# Lab notebook: a three-helix minibinder against methylmalonyl-CoA epimerase

The target is mitochondrial methylmalonyl-CoA epimerase.

Target sequence: MIRYTSKLFNSNSIRSFTTNNNSKIGQIIGSIGVGKLNHVAIAVPNLKESMDLYRNVLGADVSEPADQIEHGVTTVFVGLENTKIELLYPLGDKSPIEKFLQKNPAGGIHHICLEVDDIYKAVDTLLKENVKIIDPKPKIGAHGKPVVFLHPKSMNGVLVELEQK

Starting binder, the first baseline: SEYDTDIAYAYFIAWYMFKRLEKEPELLGAETKEEIFEAVEKLLKDLGYSDDVVEEAMRDLRAAN

The predicted pose of the binder on its target:
Amino acid sequence: MIRYTSKLFNSNSIRSFTTNNNSKIGQIIGSIGVGKLNHVAIAVPNLKESMDLYRNVLGADVSEPADQIEHGVTTVFVGLENTKIELLYPLGDKSPIEKFLQKNPAGGIHHICLEVDDIYKAVDTLLKENVKIIDPKPKIGAHGKPVVFLHPKSMNGVLVELEQK
Amino acid sequence: SEYDTDIAYAYFIAWYMFKRLEKEPELLGAETKEEIFEAVEKLLKDLGYSDDVVEEAMRDLRAAN
Repeated sequence: MIRYTSKLFNSNSIRSFTTNNNSKIGQIIGSIGVGKLNHVAIAVPNLKESMDLYRNVLGADVSEPADQIEHGVTTVFVGLENTKIELLYPLGDKSPIEKFLQKNPAGGIHHICLEVDDIYKAVDTLLKENVKIIDPKPKIGAHGKPVVFLHPKSMNGVLVELEQK
Repeated sequence: SEYDTDIAYAYFIAWYMFKRLEKEPELLGAETKEEIFEAVEKLLKDLGYSDDVVEEAMRDLRAAN
């Protein structure tokens, strides 16, 4: 039975893909199932003007505004072939994006969202890799799926949302 | 600037965590709003924000709640 462990570990695809140090890291991260760019969120100072630009000048498919009261923002989706843009506008006088717009009065990319196959495994792996997660216990997000946010200082200054596929 | 970016995200994070702990106080065992503020302040420091950033974000958070 000595070689039975070789059969249990005989995943030539894994060993073949990990003969390079960069390939090993890429395969470990890839095994947590990061795949699709779900959206790019853009905070905007004037929602109607941004909607008109995307719809009428760029010819994009633009949703109606949706008030996300629990999240303190109004959202609009701009549909693209392979992803969507999420326009964010402050809702109420205590909006979590108020400071972002004060510091970026023309607006800007607030965060990106990446889909993952298994968010709980992704969190475990990211913690082992010392990636800062704002709250490692996933919360149900606006799309009805578990999400976490990765701290910008771990992600080259970008706020990254992970969403369960 | 880096400071302005830090303030914007520190406030977003503080707001997000305050609302979560307010809705789910069992996550912290918090009994008072002040305990939630203290936990959020500690979180911002643990995330590596400077004292000045934490102070400004927490001042804005307290004013909002």

Every structure here is a computed model, and every outcome is a model's own estimate of how well the interface holds together, not a laboratory measurement.

## Trial 1: Tyr9Arg

The Tyr9Arg variant is far inferior to the baseline by the score, so Tyr9 stays. This residue sits on the binder's first helix. In the baseline its ring lies against the target's Phe100, His110, Pro152 and Leu159, and its side chain hydrogen-bonds to the backbone of His110. With arginine, the model finds no placement it trusts, so there are no new contacts to compare. A likely reason is that a long, charged side chain is a poor replacement for an aromatic ring in a largely nonpolar pocket.

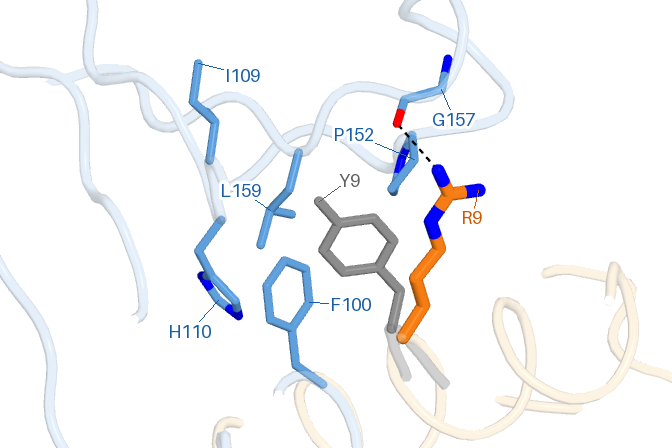
Close-up of Tyr9Arg, with the old side chain in gray, the new one in orange and the target's residues, including Phe100, His110, Pro152 and Leu159, in blue. The close-ups each come from a single predicted structure, whose polar contacts are dashed; a bond that most other predictions lack is treated as absent in the text.

## Trial 2: Lys23His

Swapping Lys23 for histidine leaves predicted affinity about level, and the baseline is kept. Lys23 lies further along helix 1, where it forms a salt bridge with the target's Glu70. His23 makes no lasting contact with the target, and the binder's Tyr49 also loses its contact with the target's Lys153. Histidine is shorter than lysine and mostly uncharged at neutral pH, which may explain the missing salt bridge. The level result suggests that this ion pair adds little to the prediction.

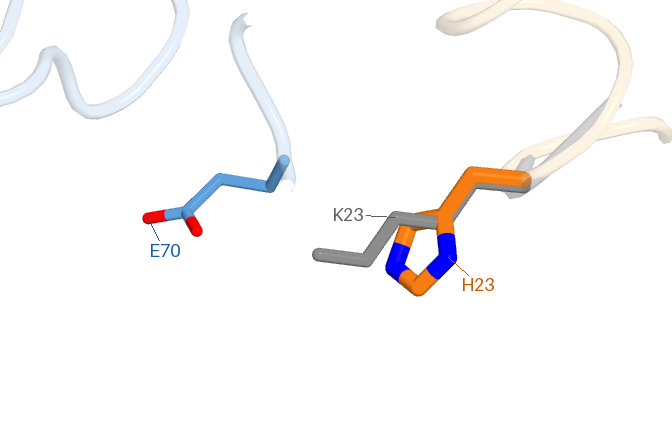
Close-up of Lys23His beside the target's Glu70.

## Trial 3: Arg20Leu

Arg20Leu is predicted to bind more weakly than the baseline, so the arginine remains. In the baseline, Arg20 on helix 1 does several jobs: it pairs with the target's Asp135, hydrogen-bonds to the backbone of Lys137 and Pro138, and lies along Lys137 and Lys139. Leu20 keeps only the contact with Lys139. Elsewhere, the binder's Tyr16 loses Ile134 and Lys139, and its Leu47 loses Lys132. Leucine has neither the charge nor the polar group to replace what arginine did, which probably accounts for at least part of the drop.

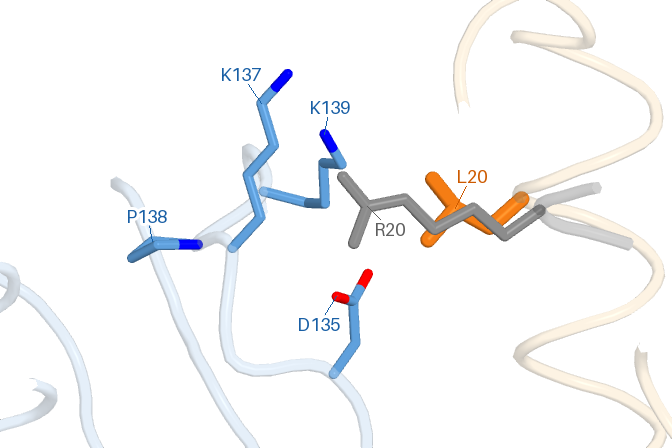
Close-up of Arg20Leu with the target's Asp135, Lys137, Pro138 and Lys139.

## Trial 4: Phe12Val

Phe12Val falls far behind the baseline in the prediction, and the phenylalanine is retained. Phe12 is at the middle of the helix 1 contact surface, where it touches the target's Pro96, Ile97, His110, Phe149 and Leu159. The variant yields no dependable pose, so its contacts can't be read. Valine is also hydrophobic, but it is much smaller and has no ring. The inference is that greasiness alone is not enough here and that the pocket needs more bulk.

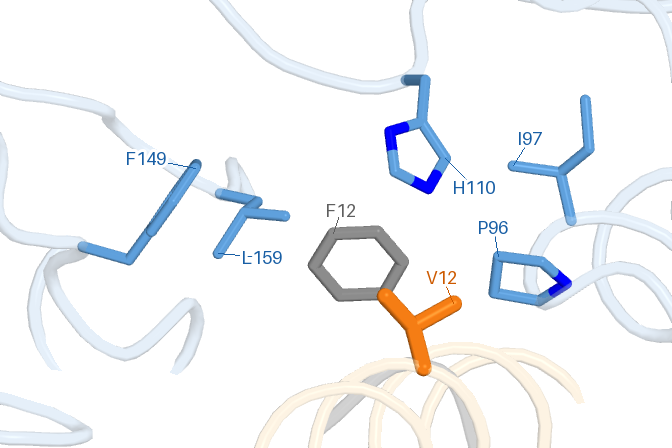
Close-up of Phe12Val with the target's Pro96, Ile97, His110, Phe149 and Leu159.

## Trial 5: Asp4Arg

The calculation disfavors Asp4Arg, and the baseline keeps its aspartate. Asp4, near the start of helix 1, touches the target's Lys103 and forms a salt bridge with it. Arg4 still rests against Lys103, but now a positive charge meets a positive charge, a plausible cause of the loss. Other contacts shift as well. The binder's Tyr11 and Asp60 gain Lys94, and its Glu56 touches Lys99, while Asp6 loses its salt bridge with Lys153, Trp15 its hydrogen bond to the backbone of Lys94, and Leu47 its contact with Lys132.

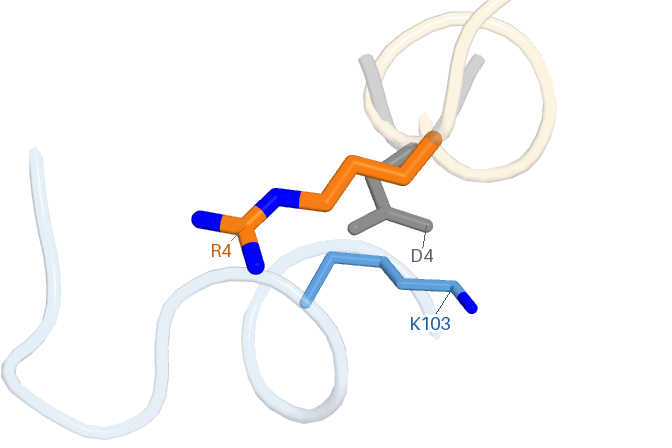
Close-up of Asp4Arg beside the target's Lys103.

## Trial 6: Tyr9Val

A second swap at Tyr9, this time to valine, comes out behind in the prediction, and the tyrosine stays. Val9 keeps the target's Pro152 but loses Phe100, His110 and Leu159, along with the hydrogen bond to the His110 backbone. There are gains elsewhere, as the binder's Ala8 reaches Lys99 and its Asp60 pairs with Lys94. Against them, Asp6 loses its salt bridge with Lys153, Arg20 its contact with Asp135, and Leu47 its contact with Lys132. Valine suits a nonpolar site, but it is probably too small to fill the space left by tyrosine, and it cannot hydrogen-bond through its side chain.

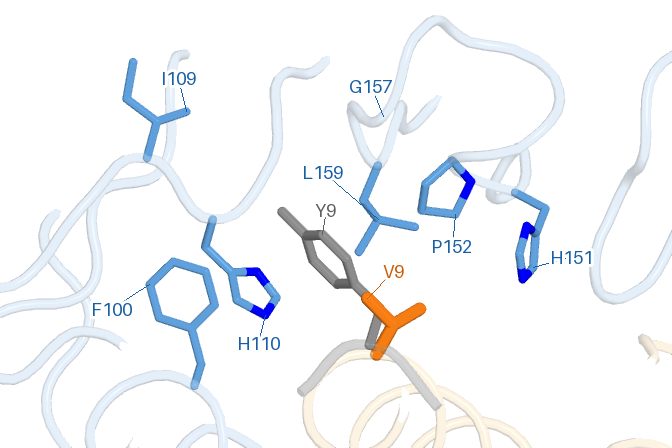
Close-up of Tyr9Val with the target's Phe100, His110, Pro152 and Leu159 among the residues drawn.

## Trial 7: Tyr9Ala

Tyr9Ala is inferior to the baseline by the score and is not carried forward. Cut back to a single methyl group, residue 9 has only a marginal contact with the target's Pro152. Nearby, the binder's Thr5 picks up a hydrogen bond and a contact with Lys103, and Ala8 touches Lys99, but Asp4 loses its salt bridge with Lys103 and Ile7 its contact with that same lysine. The simplest inference is that the lost aromatic surface is not made up for by these small polar gains.

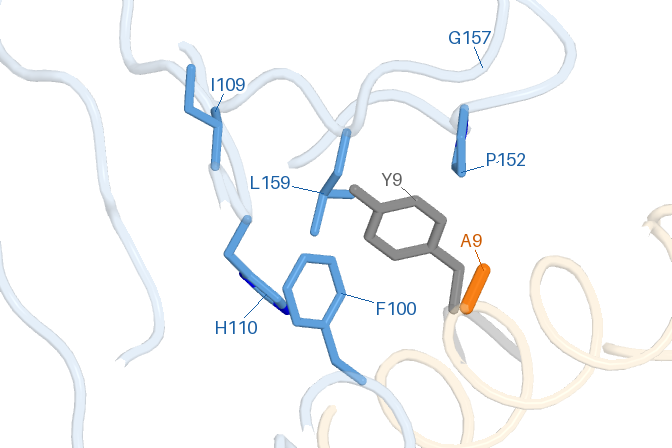
Close-up of Tyr9Ala with the target's Phe100, His110, Pro152 and Leu159 among the residues drawn.

## Trial 8: Tyr16Phe

Removing one hydroxyl group, Tyr16Phe is predicted to bind more weakly than the baseline, which therefore keeps Tyr16. This helix 1 residue lies against the target's Ile134, Lys139 and Phe149. Phe16 holds on to Lys139 and Phe149 but loses Ile134, and the binder's Ile7 loses Lys103. The ring itself is preserved, so the change in polarity is a reasonable suspect: phenylalanine has no polar group to offer beside a charged lysine.

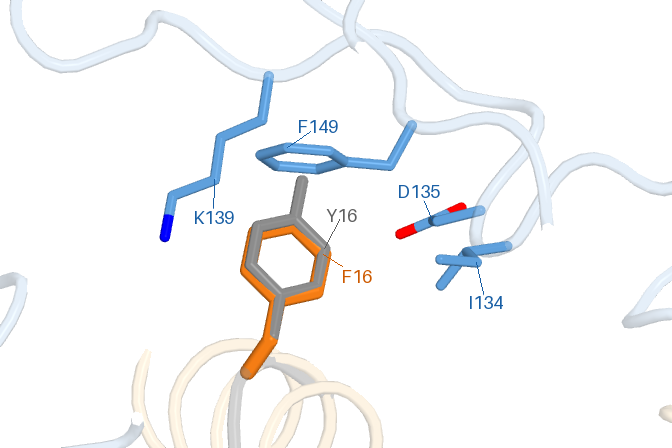
Close-up of Tyr16Phe with the target's Ile134, Asp135, Lys139 and Phe149.

## Trial 9: Asp4Thr

Predicted affinity decreases with Asp4Thr, and the aspartate stays in the baseline. Thr4 still touches the target's Lys103, but the salt bridge is gone. The binder's Ala8 gains Lys99, while Ile7 loses Lys103, Leu47 loses Lys132 and Tyr49 loses Lys153. Threonine is polar but uncharged. Taken with the arginine variant, this suggests that a contact with Lys103 is not sufficient and that a negative charge is what suits this spot.

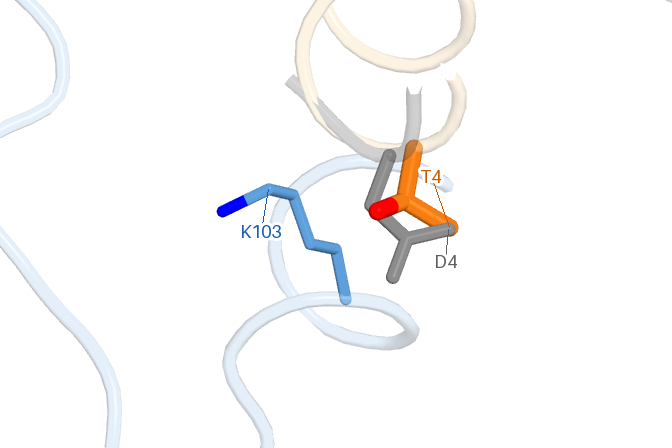
Close-up of Asp4Thr beside the target's Lys103.

## Trial 10: Tyr11Leu

Tyr11Leu is strongly disfavored by the calculation, and the baseline is unchanged. Tyr11, on helix 1, lies against the target's Pro96 and Lys99. Leu11 keeps Pro96 but not Lys99. The surroundings rearrange: the backbone of the binder's Phe12 hydrogen-bonds to the backbone of Pro96, and Trp15 touches Ser95 and exchanges its hydrogen bond to the Lys94 backbone for one to that of Glu70. Tyr49 also loses Lys153. Loss of the aromatic ring may contribute, though the listed contacts do not fully explain so large a fall.

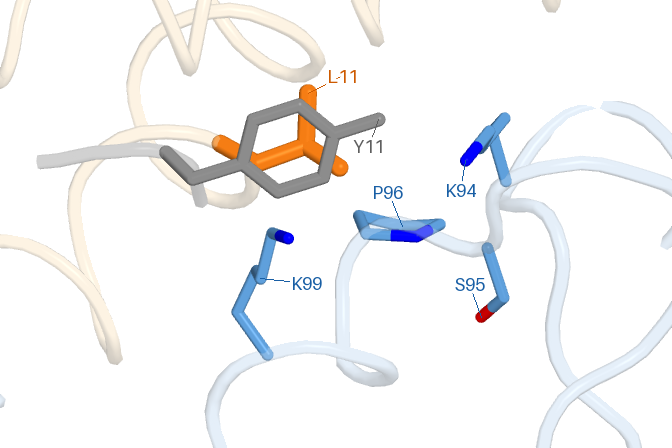
Close-up of Tyr11Leu with the target's Lys94, Ser95, Pro96 and Lys99.

## Trial 11: Asn65Tyr

Asn65Tyr makes next to no difference in the prediction, so the baseline keeps asparagine. Asn65 is the binder's last residue, in a loose tail with no lasting contact with the target. Tyr65 does reach the target's Lys94, and the binder's Glu24 forms a salt bridge with Lys137. At the same time, Trp15 loses Gly72, and Arg20 loses both its contact with Asp135 and its hydrogen bond to the Pro138 backbone. Gains and losses may roughly cancel.

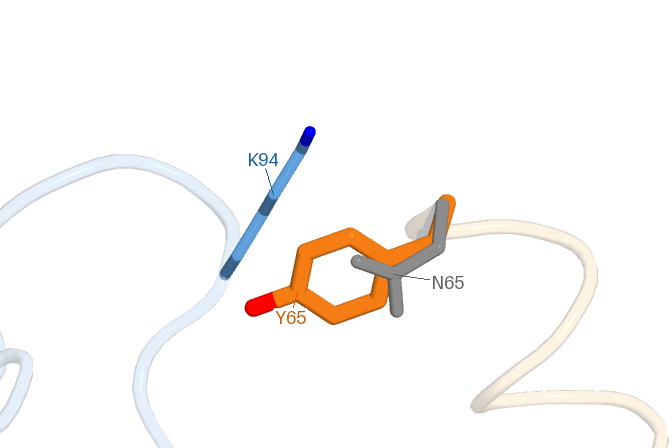
Close-up of Asn65Tyr beside the target's Lys94.

## Trial 12: Glu56Asp

The score barely separates Glu56Asp from the baseline, and Glu56 is kept. Glu56 sits on helix 3 and forms a salt bridge with the target's Lys99. Asp56 forms the same salt bridge with a side chain one carbon shorter. The only other listed change is that the binder's Tyr49 loses Lys153. With the negative charge and its partner both preserved, a level result is what simple chemistry would lead one to expect.

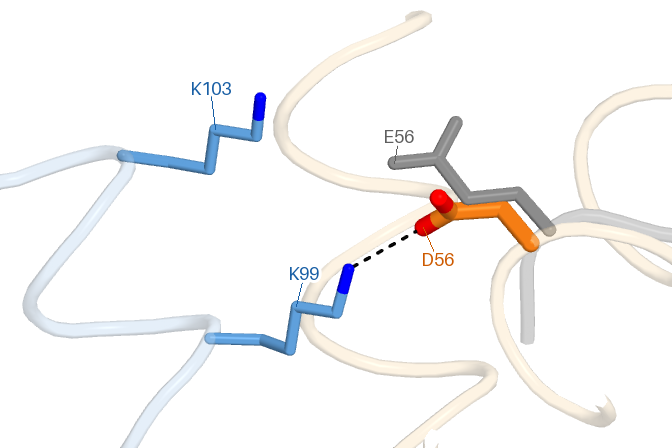
Close-up of Glu56Asp with the target's Lys99 and Lys103.

## Trial 13: Phe12Leu

Phe12Leu lands far below the baseline in the prediction, and the phenylalanine stays. As with valine at this position, the model reaches no trustworthy pose, so the fate of the contacts with the target's Pro96, Ile97, His110, Phe149 and Leu159 is unknown. Leucine is larger than valine and just as hydrophobic, yet it does not rescue the interface. Together the two variants suggest that this pocket calls for an aromatic ring.

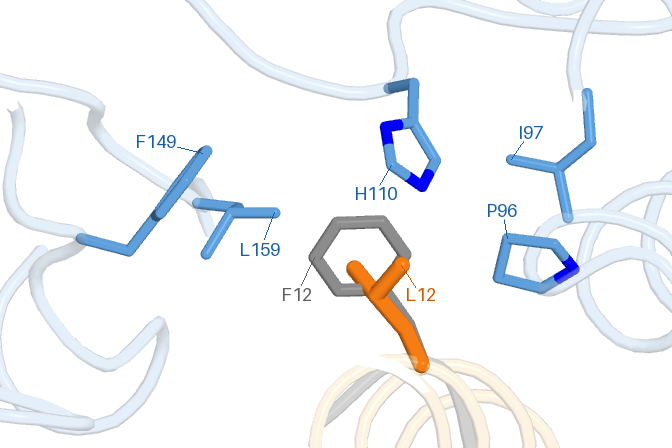
Close-up of Phe12Leu with the target's Pro96, Ile97, His110, Phe149 and Leu159.

## Trial 14: Met17Arg

Met17Arg comes out ahead in the prediction and becomes the new baseline. Met17, on helix 1, touches the target's Ile134 and Asp135. Arg17 gives up the contact with Ile134 but keeps Asp135 and adds a salt bridge to it. The likely reason is charge: methionine offers nothing to pair with an acidic residue, whereas arginine does. Every later variant carries Arg17.

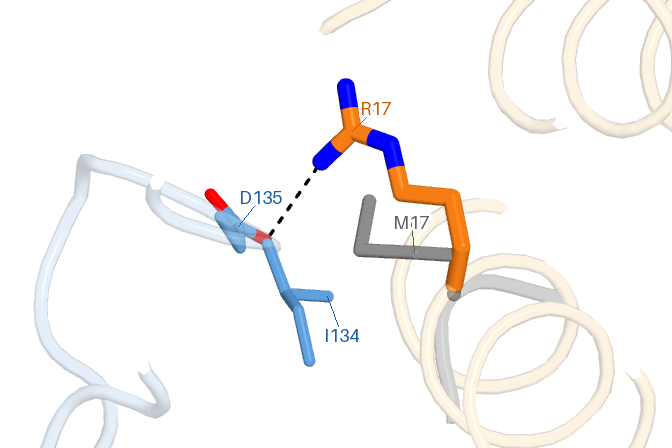
Close-up of Met17Arg with the target's Ile134 and Asp135.

## Trial 15: Glu56Ile

Measured against the Arg17 baseline, Glu56Ile is roughly even by the score, and Glu56 is retained. Ile56 has lost the salt bridge and only grazes the target's Lys99. The binder's Ala8 gains Lys103, while its Arg59 now lies near Lys99, bringing two positive charges close together. Since even an uncharged side chain costs little here, the salt bridge from residue 56 appears to matter little to the prediction.

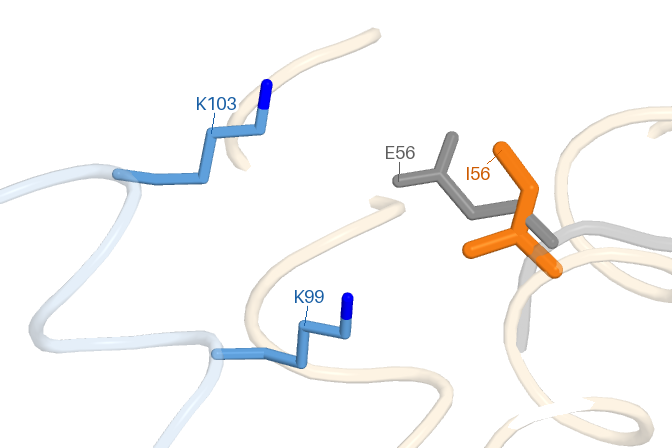
Close-up of Glu56Ile with the target's Lys99 and Lys103.

## Trial 16: Tyr16Asn

On the Arg17 baseline, Tyr16Asn is favored by the calculation and is carried forward. Asn16 gives up the tyrosine's contacts with the target's Ile134 and Phe149 and instead hydrogen-bonds to Lys139. Around it, the binder's Arg17 gains a hydrogen bond to the Ile134 backbone; Phe12's contact with Ile97 is also listed as gained. A small polar side chain may suit this lysine better than a ring does, which also fits the weaker result for phenylalanine.

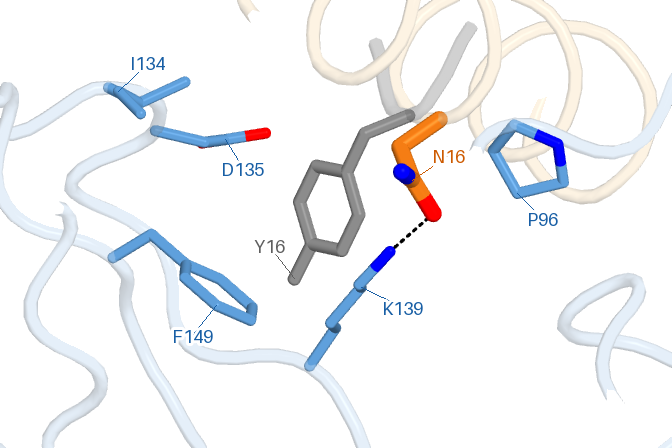
Close-up of Tyr16Asn with the target's Pro96, Ile134, Asp135, Lys139 and Phe149.

## The final design

The best design overall carries two swaps, Met17Arg and Tyr16Asn, and is predicted to bind much more tightly than the starting binder.

Final binder sequence: SEYDTDIAYAYFIAWNRFKRLEKEPELLGAETKEEIFEAVEKLLKDLGYSDDVVEEAMRDLRAAN

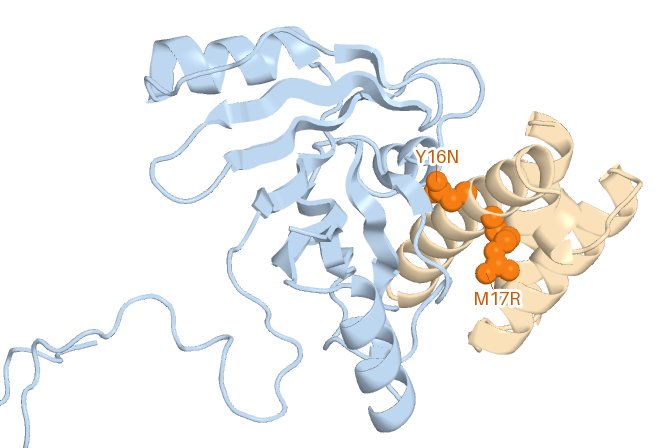
The whole final complex, with the target in pale blue, the binder in pale orange and the side chains that differ from the start shown as orange spheres.

## What this target wants from a binder

The predictions favor a first helix that carries most of the interface. At its center, they favor aromatic side chains: Phe12 against Pro96, Ile97, His110, Phe149 and Leu159 of the target, and Tyr9 beside it. Smaller hydrophobic residues do worse at both positions, and arginine does much worse at 9. Tyr11 also appears to need more than leucine can provide, though the reason is less clear.

Around that core, charge matching matters. The predictions favor a negative side chain at position 4, facing the target's Lys103, and arginine at 17 and 20, near Asp135. Position 16, near Lys139, seems to favor a polar group: asparagine is ahead of tyrosine and phenylalanine behind it, although the two were tried on different baselines.

Not every salt bridge carries weight. Positions 23 and 56 tolerate its loss with little predicted change, and a new contact from the tail at 65 brings no clear benefit. What the predictions advise against is shrinking the central aromatics, placing positive charge at position 4, or stripping the polar groups from 16 and 20.